# Fitting a helical minibinder to a head-tail adaptor

The surface we set out to examine belonged to a head-tail adaptor: a stretch of β-strands and their surroundings, where hydrophobic side chains lay among charged ones. Across it rested two helices of an 83-residue minibinder. Every structure and binding outcome here was computed rather than measured.

The target sequence: MTQTVNLTNQLRWIATLLELKDGVDAHDRPKQTWEDKRVLYYADIGITSTEKYLAQQNKQDVVLRILIRRDMSITQGGNRVRIRGTDYKITRIYETPDNQRMELSLDYVDHI

The starting binder: SKEEEYKAEDAKIKREFIDELKDLLEFASEALADIFRQEAKKGASPEEIAGDLRVLREIFMAALRLIIEIFEEKMERLRRKMQ

Predicted complex (target, then binder):
């Protein structure tokens, strides 16, 4: 086993990028919905022991960390990620030094 | 006019759909090239190569289905605005 895992092994997964849409219900009260925006191609890059420890020290959790192509329109408050029918909120966005990709740290929407 | 706004949004949704298809094809082309380059480099068996190709096919078909579903949802939402 080496780091020479081919691209398909790293990018085995697809997800749906969700976008928060503001609107109103039938009584003109504010209503927010999460709508499908586009497909994301991602690699599951795992959570390091250091990252997990730091999250626990800040009373947070990280369930998944994924690598995607850089998309500057993605925000923690405005976007979520659906993977295999489960919606995740974005808890951290990190742009890699090469400016070609970015990492999303994900947690369950209903996490305390 | 409303007719011109409908036509503009319709064209935008279709352009985005085509762009997503192009992105899928670029992804698949790069992944296919990587499969042969990496597997040949490490001396992979025909069985290992076939397995990687099967995974790529599964990813391609799943992404394509999702791209179509998103396109259809956007088009239906546009039609409802015109009612």

On the binder's first helix, Glu20 met target Arg38 and Val39, while Leu24 and Phe27 leaned on target Tyr41. Its second helix ran from Ala63, against target Ile14 and Tyr41, to Arg77, paired with target Glu35. Throughout, residues belong to the binder unless I assign them to the target.

## Variant 1

Under Ile59 to Val and Lys74 to Ile, predicted affinity went down sharply. Ile59 had only grazed target Arg12 and Ile14, whereas Lys74 had hydrogen-bonded to the backbone of target Lys37. No reliable binding arrangement emerged. An isoleucine side chain cannot make that bond, a plausible cost, though either substitution could have been responsible.

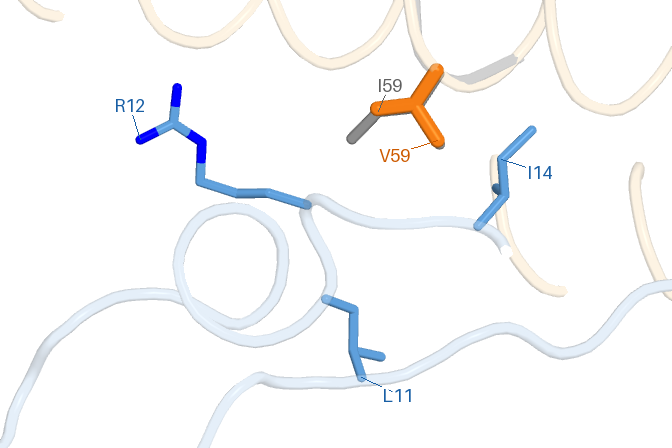
Ile59 to Val, overlaid on the earlier pose, with the old side chain gray, the new one orange, and target Leu11, Arg12 and Ile14 blue. Throughout, dashed lines are the polar contacts of just the one model drawn; the text follows the consensus of the predictions, so the two can differ.

## Variant 2

The consequence of Ile59 to Trp and Ala63 to His was greatly weakened binding in the prediction. Ala63 had nestled against target Ile14 and Tyr41, and now the binder could not be placed with confidence. Both substitutions added bulk, so crowding was one possible cause.

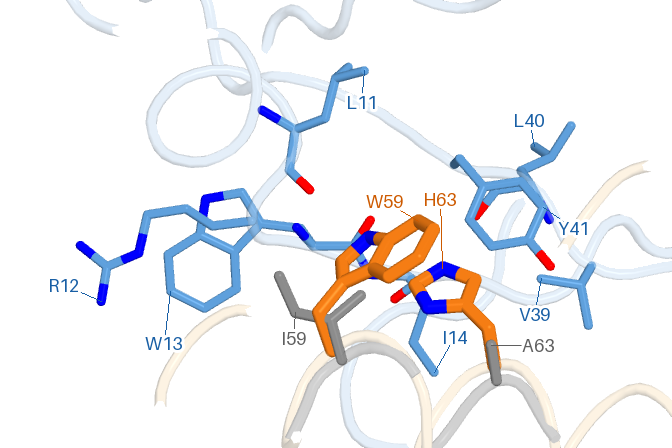
Ile59 to Trp and Ala63 to His, overlaid on the earlier pose near target Trp13, Ile14 and Tyr41.

## Variant 3

Ile67 to Tyr rendered the modelled binder far less sticky toward the target. Isoleucine had rested on target Val39, one branched hydrocarbon against another. Tyrosine gave no trustworthy complex, perhaps because its long, rigid ring did not fit there.

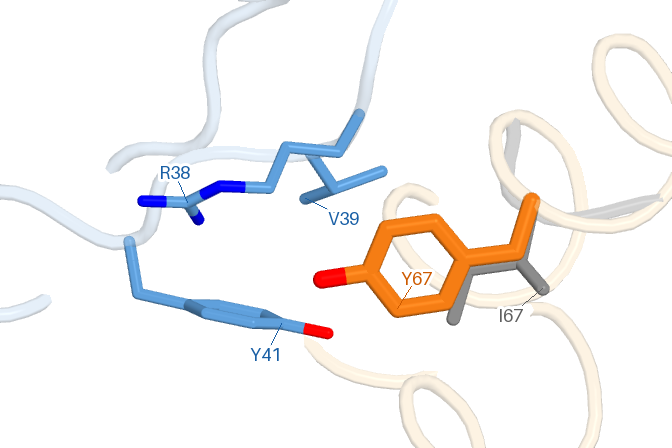
Ile67 to Tyr, overlaid on the earlier pose near target Arg38, Val39 and Tyr41.

## Variant 4

For predicted binding, Ile70 to Val with Glu73 to Asp was very harmful. Ile70 had lain across target Asp36, Lys37 and Arg38, while Glu73 sat near the like charge of target Asp36. The new placement was uncertain. I suspect the pair trimmed useful packing while keeping the unfavorable charge.

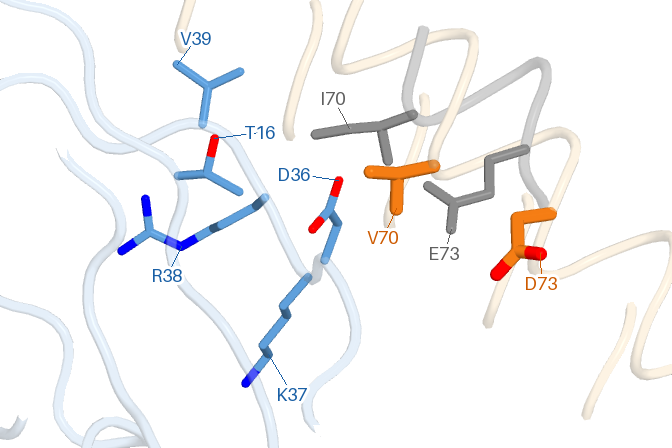
Ile70 to Val and Glu73 to Asp, with target Asp36, Lys37 and Arg38.

## Variant 5

With Glu20 to Leu and Glu39 to His in place, the binder was predicted to fall far short of the best design so far. Glu20 had pressed against target Arg38 and hydrogen-bonded to the backbone of target Val39; Glu39 had no lasting contact. No convincing complex formed. Leucine's inability to keep that bond made it the likelier cause, although it was not tested alone.

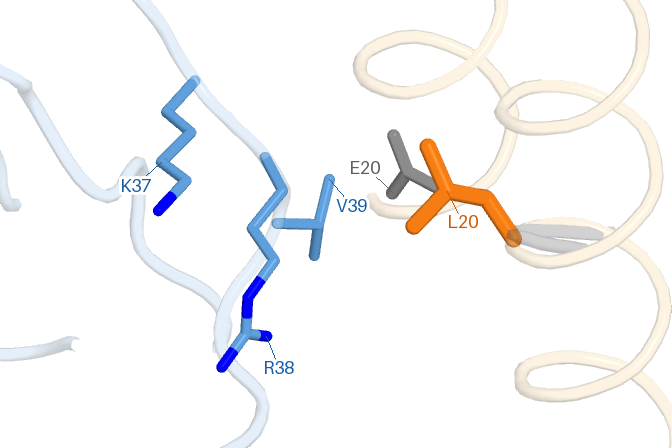
Glu20 to Leu, overlaid on the earlier pose near target Lys37, Arg38 and Val39.

## Variant 6

Next came Phe27 to Trp, and the computed outcome for binding was essentially no change. Tryptophan kept the aromatic contact with target Tyr41 and added a hydrogen bond to the backbone of target Leu11 as the binder shifted. The extra bond brought no clear net gain, so the starting design stayed.

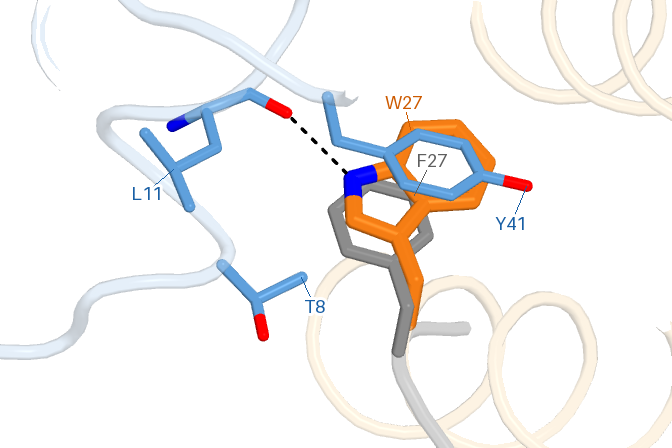
Phe27 to Trp, with target Thr8, Leu11 and Tyr41.

## Variant 7

Under Leu24 to Trp, expected affinity fell steeply. Leucine had sat against target Tyr41, and its replacement left the binder without a dependable position. This spot apparently had less room for tryptophan than position 27, although both faced the same tyrosine.

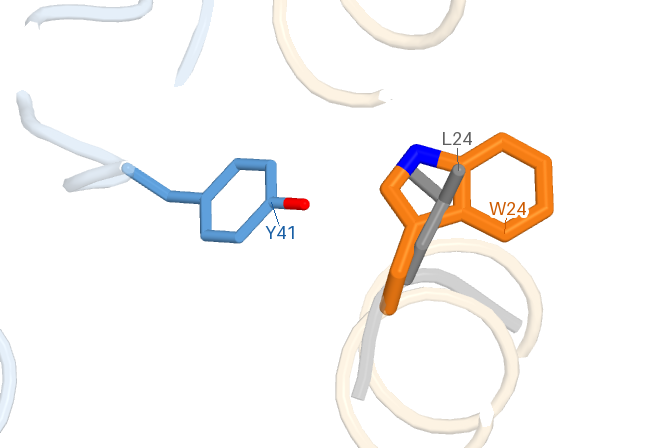
Leu24 to Trp, overlaid on the earlier pose beside target Tyr41.

## Variant 8

The consequence of Leu24 to Asn and Ile67 to Met was much weaker predicted binding. The original side chains had covered target Tyr41 and Val39, respectively, and no credible arrangement replaced theirs. Polar asparagine, flexible methionine or both may have loosened this hydrophobic patch.

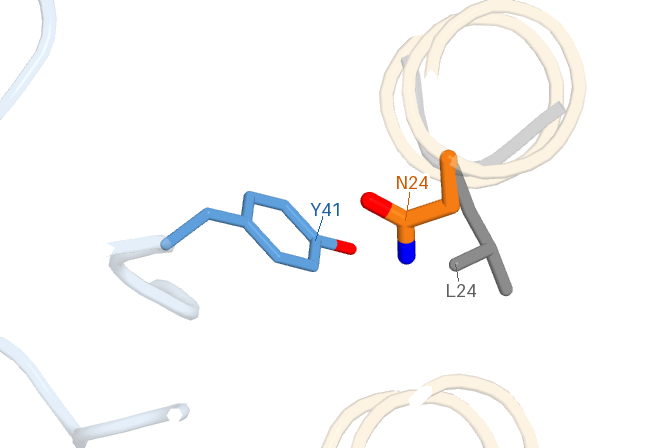
Leu24 to Asn, overlaid on the earlier pose beside target Tyr41.

## Variant 9

Ala31 to Glu rendered the modelled binder far stickier toward the target. Alanine, on the first helix, had made no consistent contact. Glutamate reached a target loop, lying against its Leu11 and engaging its Arg12 through both a salt bridge and a backbone hydrogen bond.

The binder also shifted, bringing Ile35, Val55 and Ile59 onto target Leu11. My reading is that a polar anchor helped a hydrophobic cluster close around that leucine. This became the best design so far, and Glu31 was carried forward.

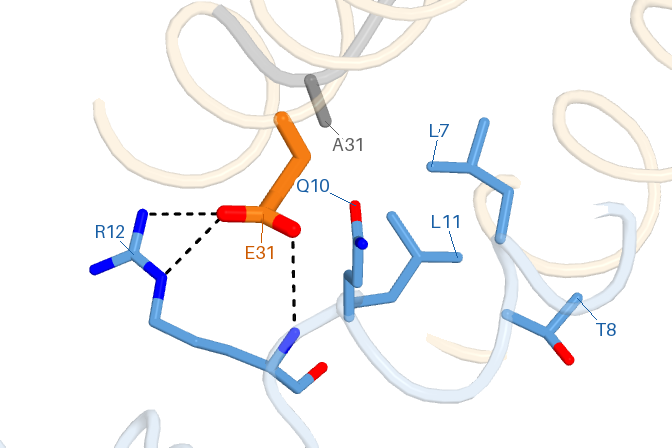
Ala31 to Glu, with target Gln10, Leu11 and Arg12.

## Variant 10

For computed binding, Phe27 to Tyr was severely harmful. Phenylalanine had by now been touching both target Arg12 and Tyr41, and tyrosine yielded no reliable complex. Since tryptophan had been tolerated, albeit before Glu31, size alone seemed a poor explanation. The hydroxyl at the ring's tip may have lacked space or a partner.

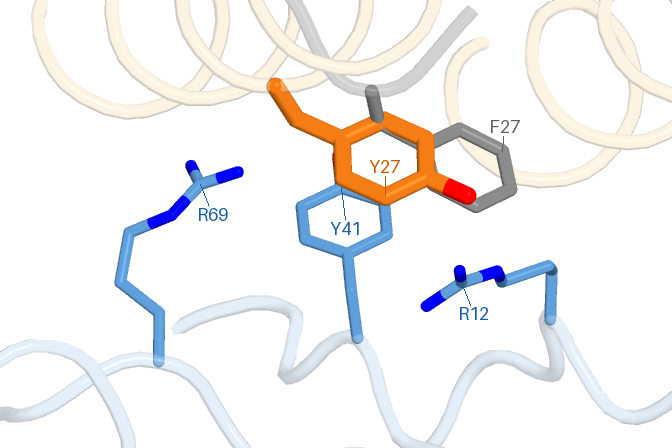
Phe27 to Tyr, with target Arg12, Tyr41 and Arg69.

## Variant 11

With Asp23 to Pro in place, the binder was predicted to badly underperform the best design so far. Aspartate had formed a salt bridge with target Arg69, and the variant could not be confidently positioned. Proline removed that charge and, lacking a backbone amide hydrogen, probably disturbed the first helix too.

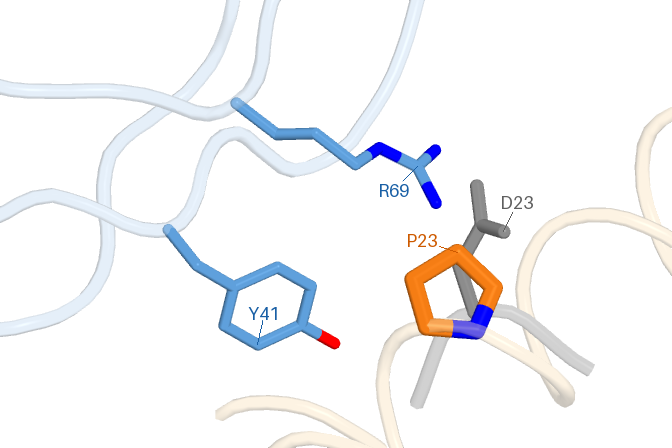
Asp23 to Pro, with target Tyr41 and Arg69.

## Variant 12

Two substitutions were made, Glu26 to Tyr and Phe27 to Met, and the outcome was a large decline in predicted binding. Tyr26 still touched target Arg69 but gave up the salt bridge. Met27 kept target Tyr41 but let go of target Arg12. Elsewhere, Asp23 lost its bridge to target Arg69, and Glu31 and Ile35 no longer rested on target Leu11. The losses thus ran along the helix, though neither substitution could be singled out.

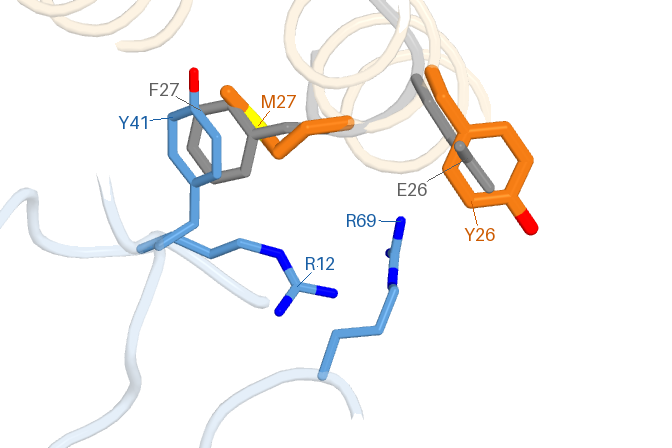
Glu26 to Tyr and Phe27 to Met, with target Arg12, Tyr41 and Arg69.

## Variant 13

Under Lys74 to Asp, modelled affinity dropped sharply. Lysine had lain against target Lys37 and hydrogen-bonded to its backbone; with aspartate, no clear binding mode remained. Like the isoleucine tried earlier, aspartate lacks lysine's reach and donor group, which suggested that those features mattered.

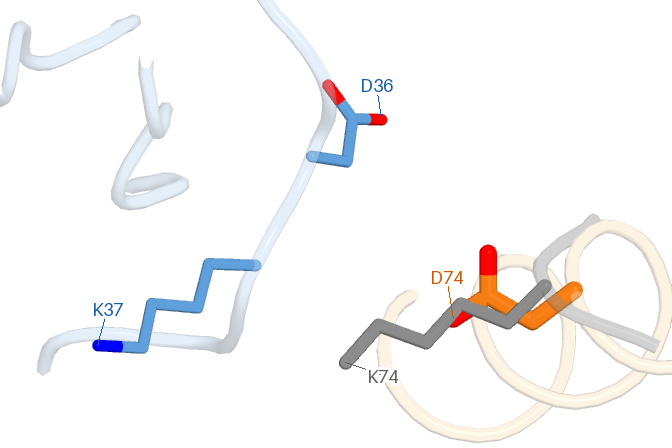
Lys74 to Asp, overlaid on the earlier pose near target Asp36 and Lys37.

## Variant 14

The predicted consequence of Glu20 to Trp and Ala44 to Leu was greatly weakened binding. Ala44 had sat in a loop without a steady target partner, whereas Glu20 had held target Arg38 and Val39. As in Variant 5, the complex became uncertain. Both results pointed toward glutamate's backbone hydrogen bond, though neither isolated it.

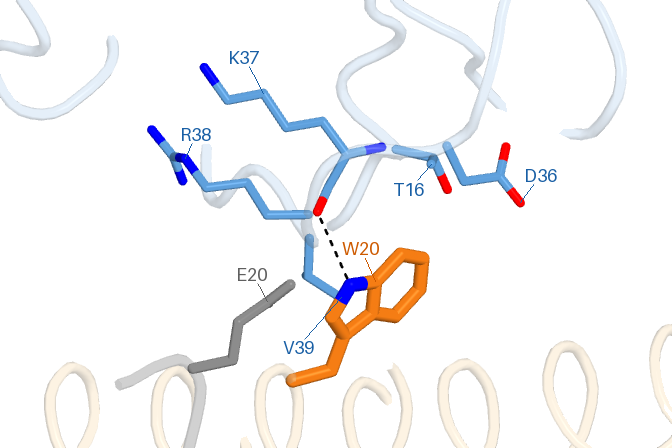
Glu20 to Trp, with target Lys37, Arg38 and Val39.

## Variant 15

Asp52 to Ala with Glu69 to Lys made the binder stickier in the prediction. Asp52 had only brushed target Thr8 and Leu11, while alanine settled against Leu7 on a target helix. Glu69 had lacked a regular partner, while lysine formed a salt bridge with target Asp36. Better nonpolar packing, better charge matching or both could explain the gain. Both substitutions joined Glu31 in the best design so far.

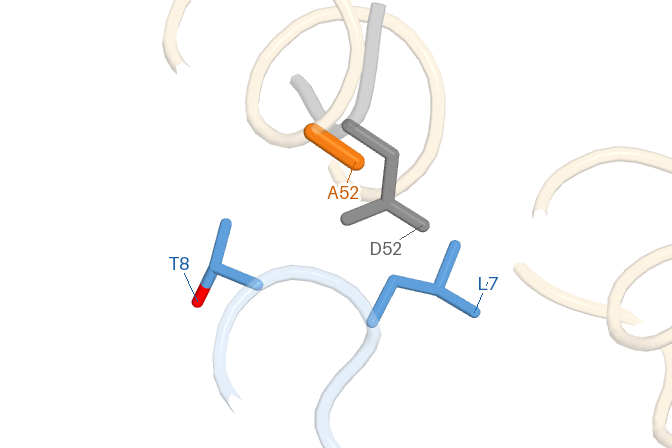
Asp52 to Ala, with target Leu7 and Thr8.

## Variant 16

For expected binding, Ile35 to Asn with Ala63 to Ile was very harmful. Asn35 lost isoleucine's contact with target Leu11, while Ile63 still met target Ile14 and Tyr41. The binder moved: Ile59 gained target Gln10, but Leu24 left target Tyr41, and both Phe27's packing and Glu30's salt bridge with target Arg12 disappeared. Polarity at 35 or bulk at 63 may have unseated it.

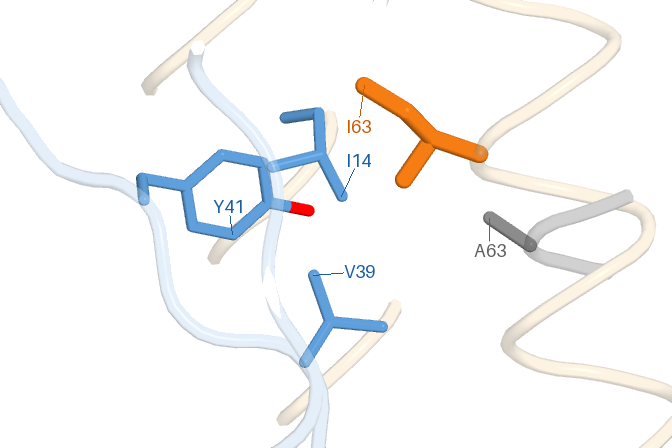
Ala63 to Ile, with target Ile14, Val39 and Tyr41.

## Variant 17

With Glu31 to Lys in place, the binder was predicted to underperform the best design so far. Glutamate's hold on target Leu11 and Arg12 gave way to lysine lying against target Trp13. As the binder shifted, Phe27 and Glu30 lost target Arg12, and Ile35 lost target Leu11. A positive charge presumably suited that arginine's surroundings poorly.

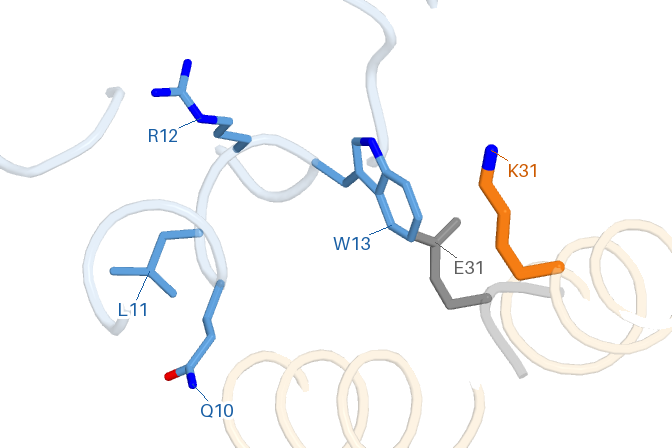
Glu31 to Lys, with target Leu11, Arg12 and Trp13.

## What the target wanted

The best design overall was Variant 15, carrying Ala31 to Glu, Asp52 to Ala and Glu69 to Lys. It was predicted to bind far better than the start, with a confidently modelled interface.

Its sequence: SKEEEYKAEDAKIKREFIDELKDLLEFASEELADIFRQEAKKGASPEEIAGALRVLREIFMAALRLIIKIFEEKMERLRRKMQ

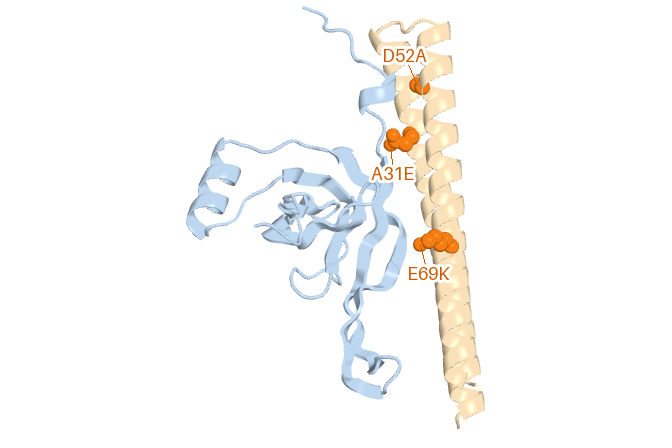
The whole final complex, with the target pale blue, the binder pale orange, and side chains that differ from the start as orange spheres.

So what should you take away? The predictions favored a closely fitted hydrophobic center: Leu24 and Phe27 on target Tyr41, a small Ala63 against target Ile14 and Tyr41, Leu66 and Ile67 on target Val39, and Ile70 along the same strand. They also favored nonpolar Ile35, Val55 and Ile59 around target Leu11, with Ala52 on target Leu7.

Around that center, they favored matched charges and hydrogen bonds to the target's backbone. Glutamate at 31, facing target Arg12, was the clearest single gain. Acidic residues at 23, 26 and 30 met target Arg69, basic ones at 69 and 77 met target Asp36 and Glu35, and Glu20 and Lys74 held the strand's backbone.

They disfavored large rings at 24 and 67, tyrosine at 27, proline at 23, and charge reversals at 31 and 74. With less certainty, because those substitutions came in pairs, they also argued against enlarging Ala63, shortening Ile70, making position 35 polar, or replacing Glu20 or Glu26.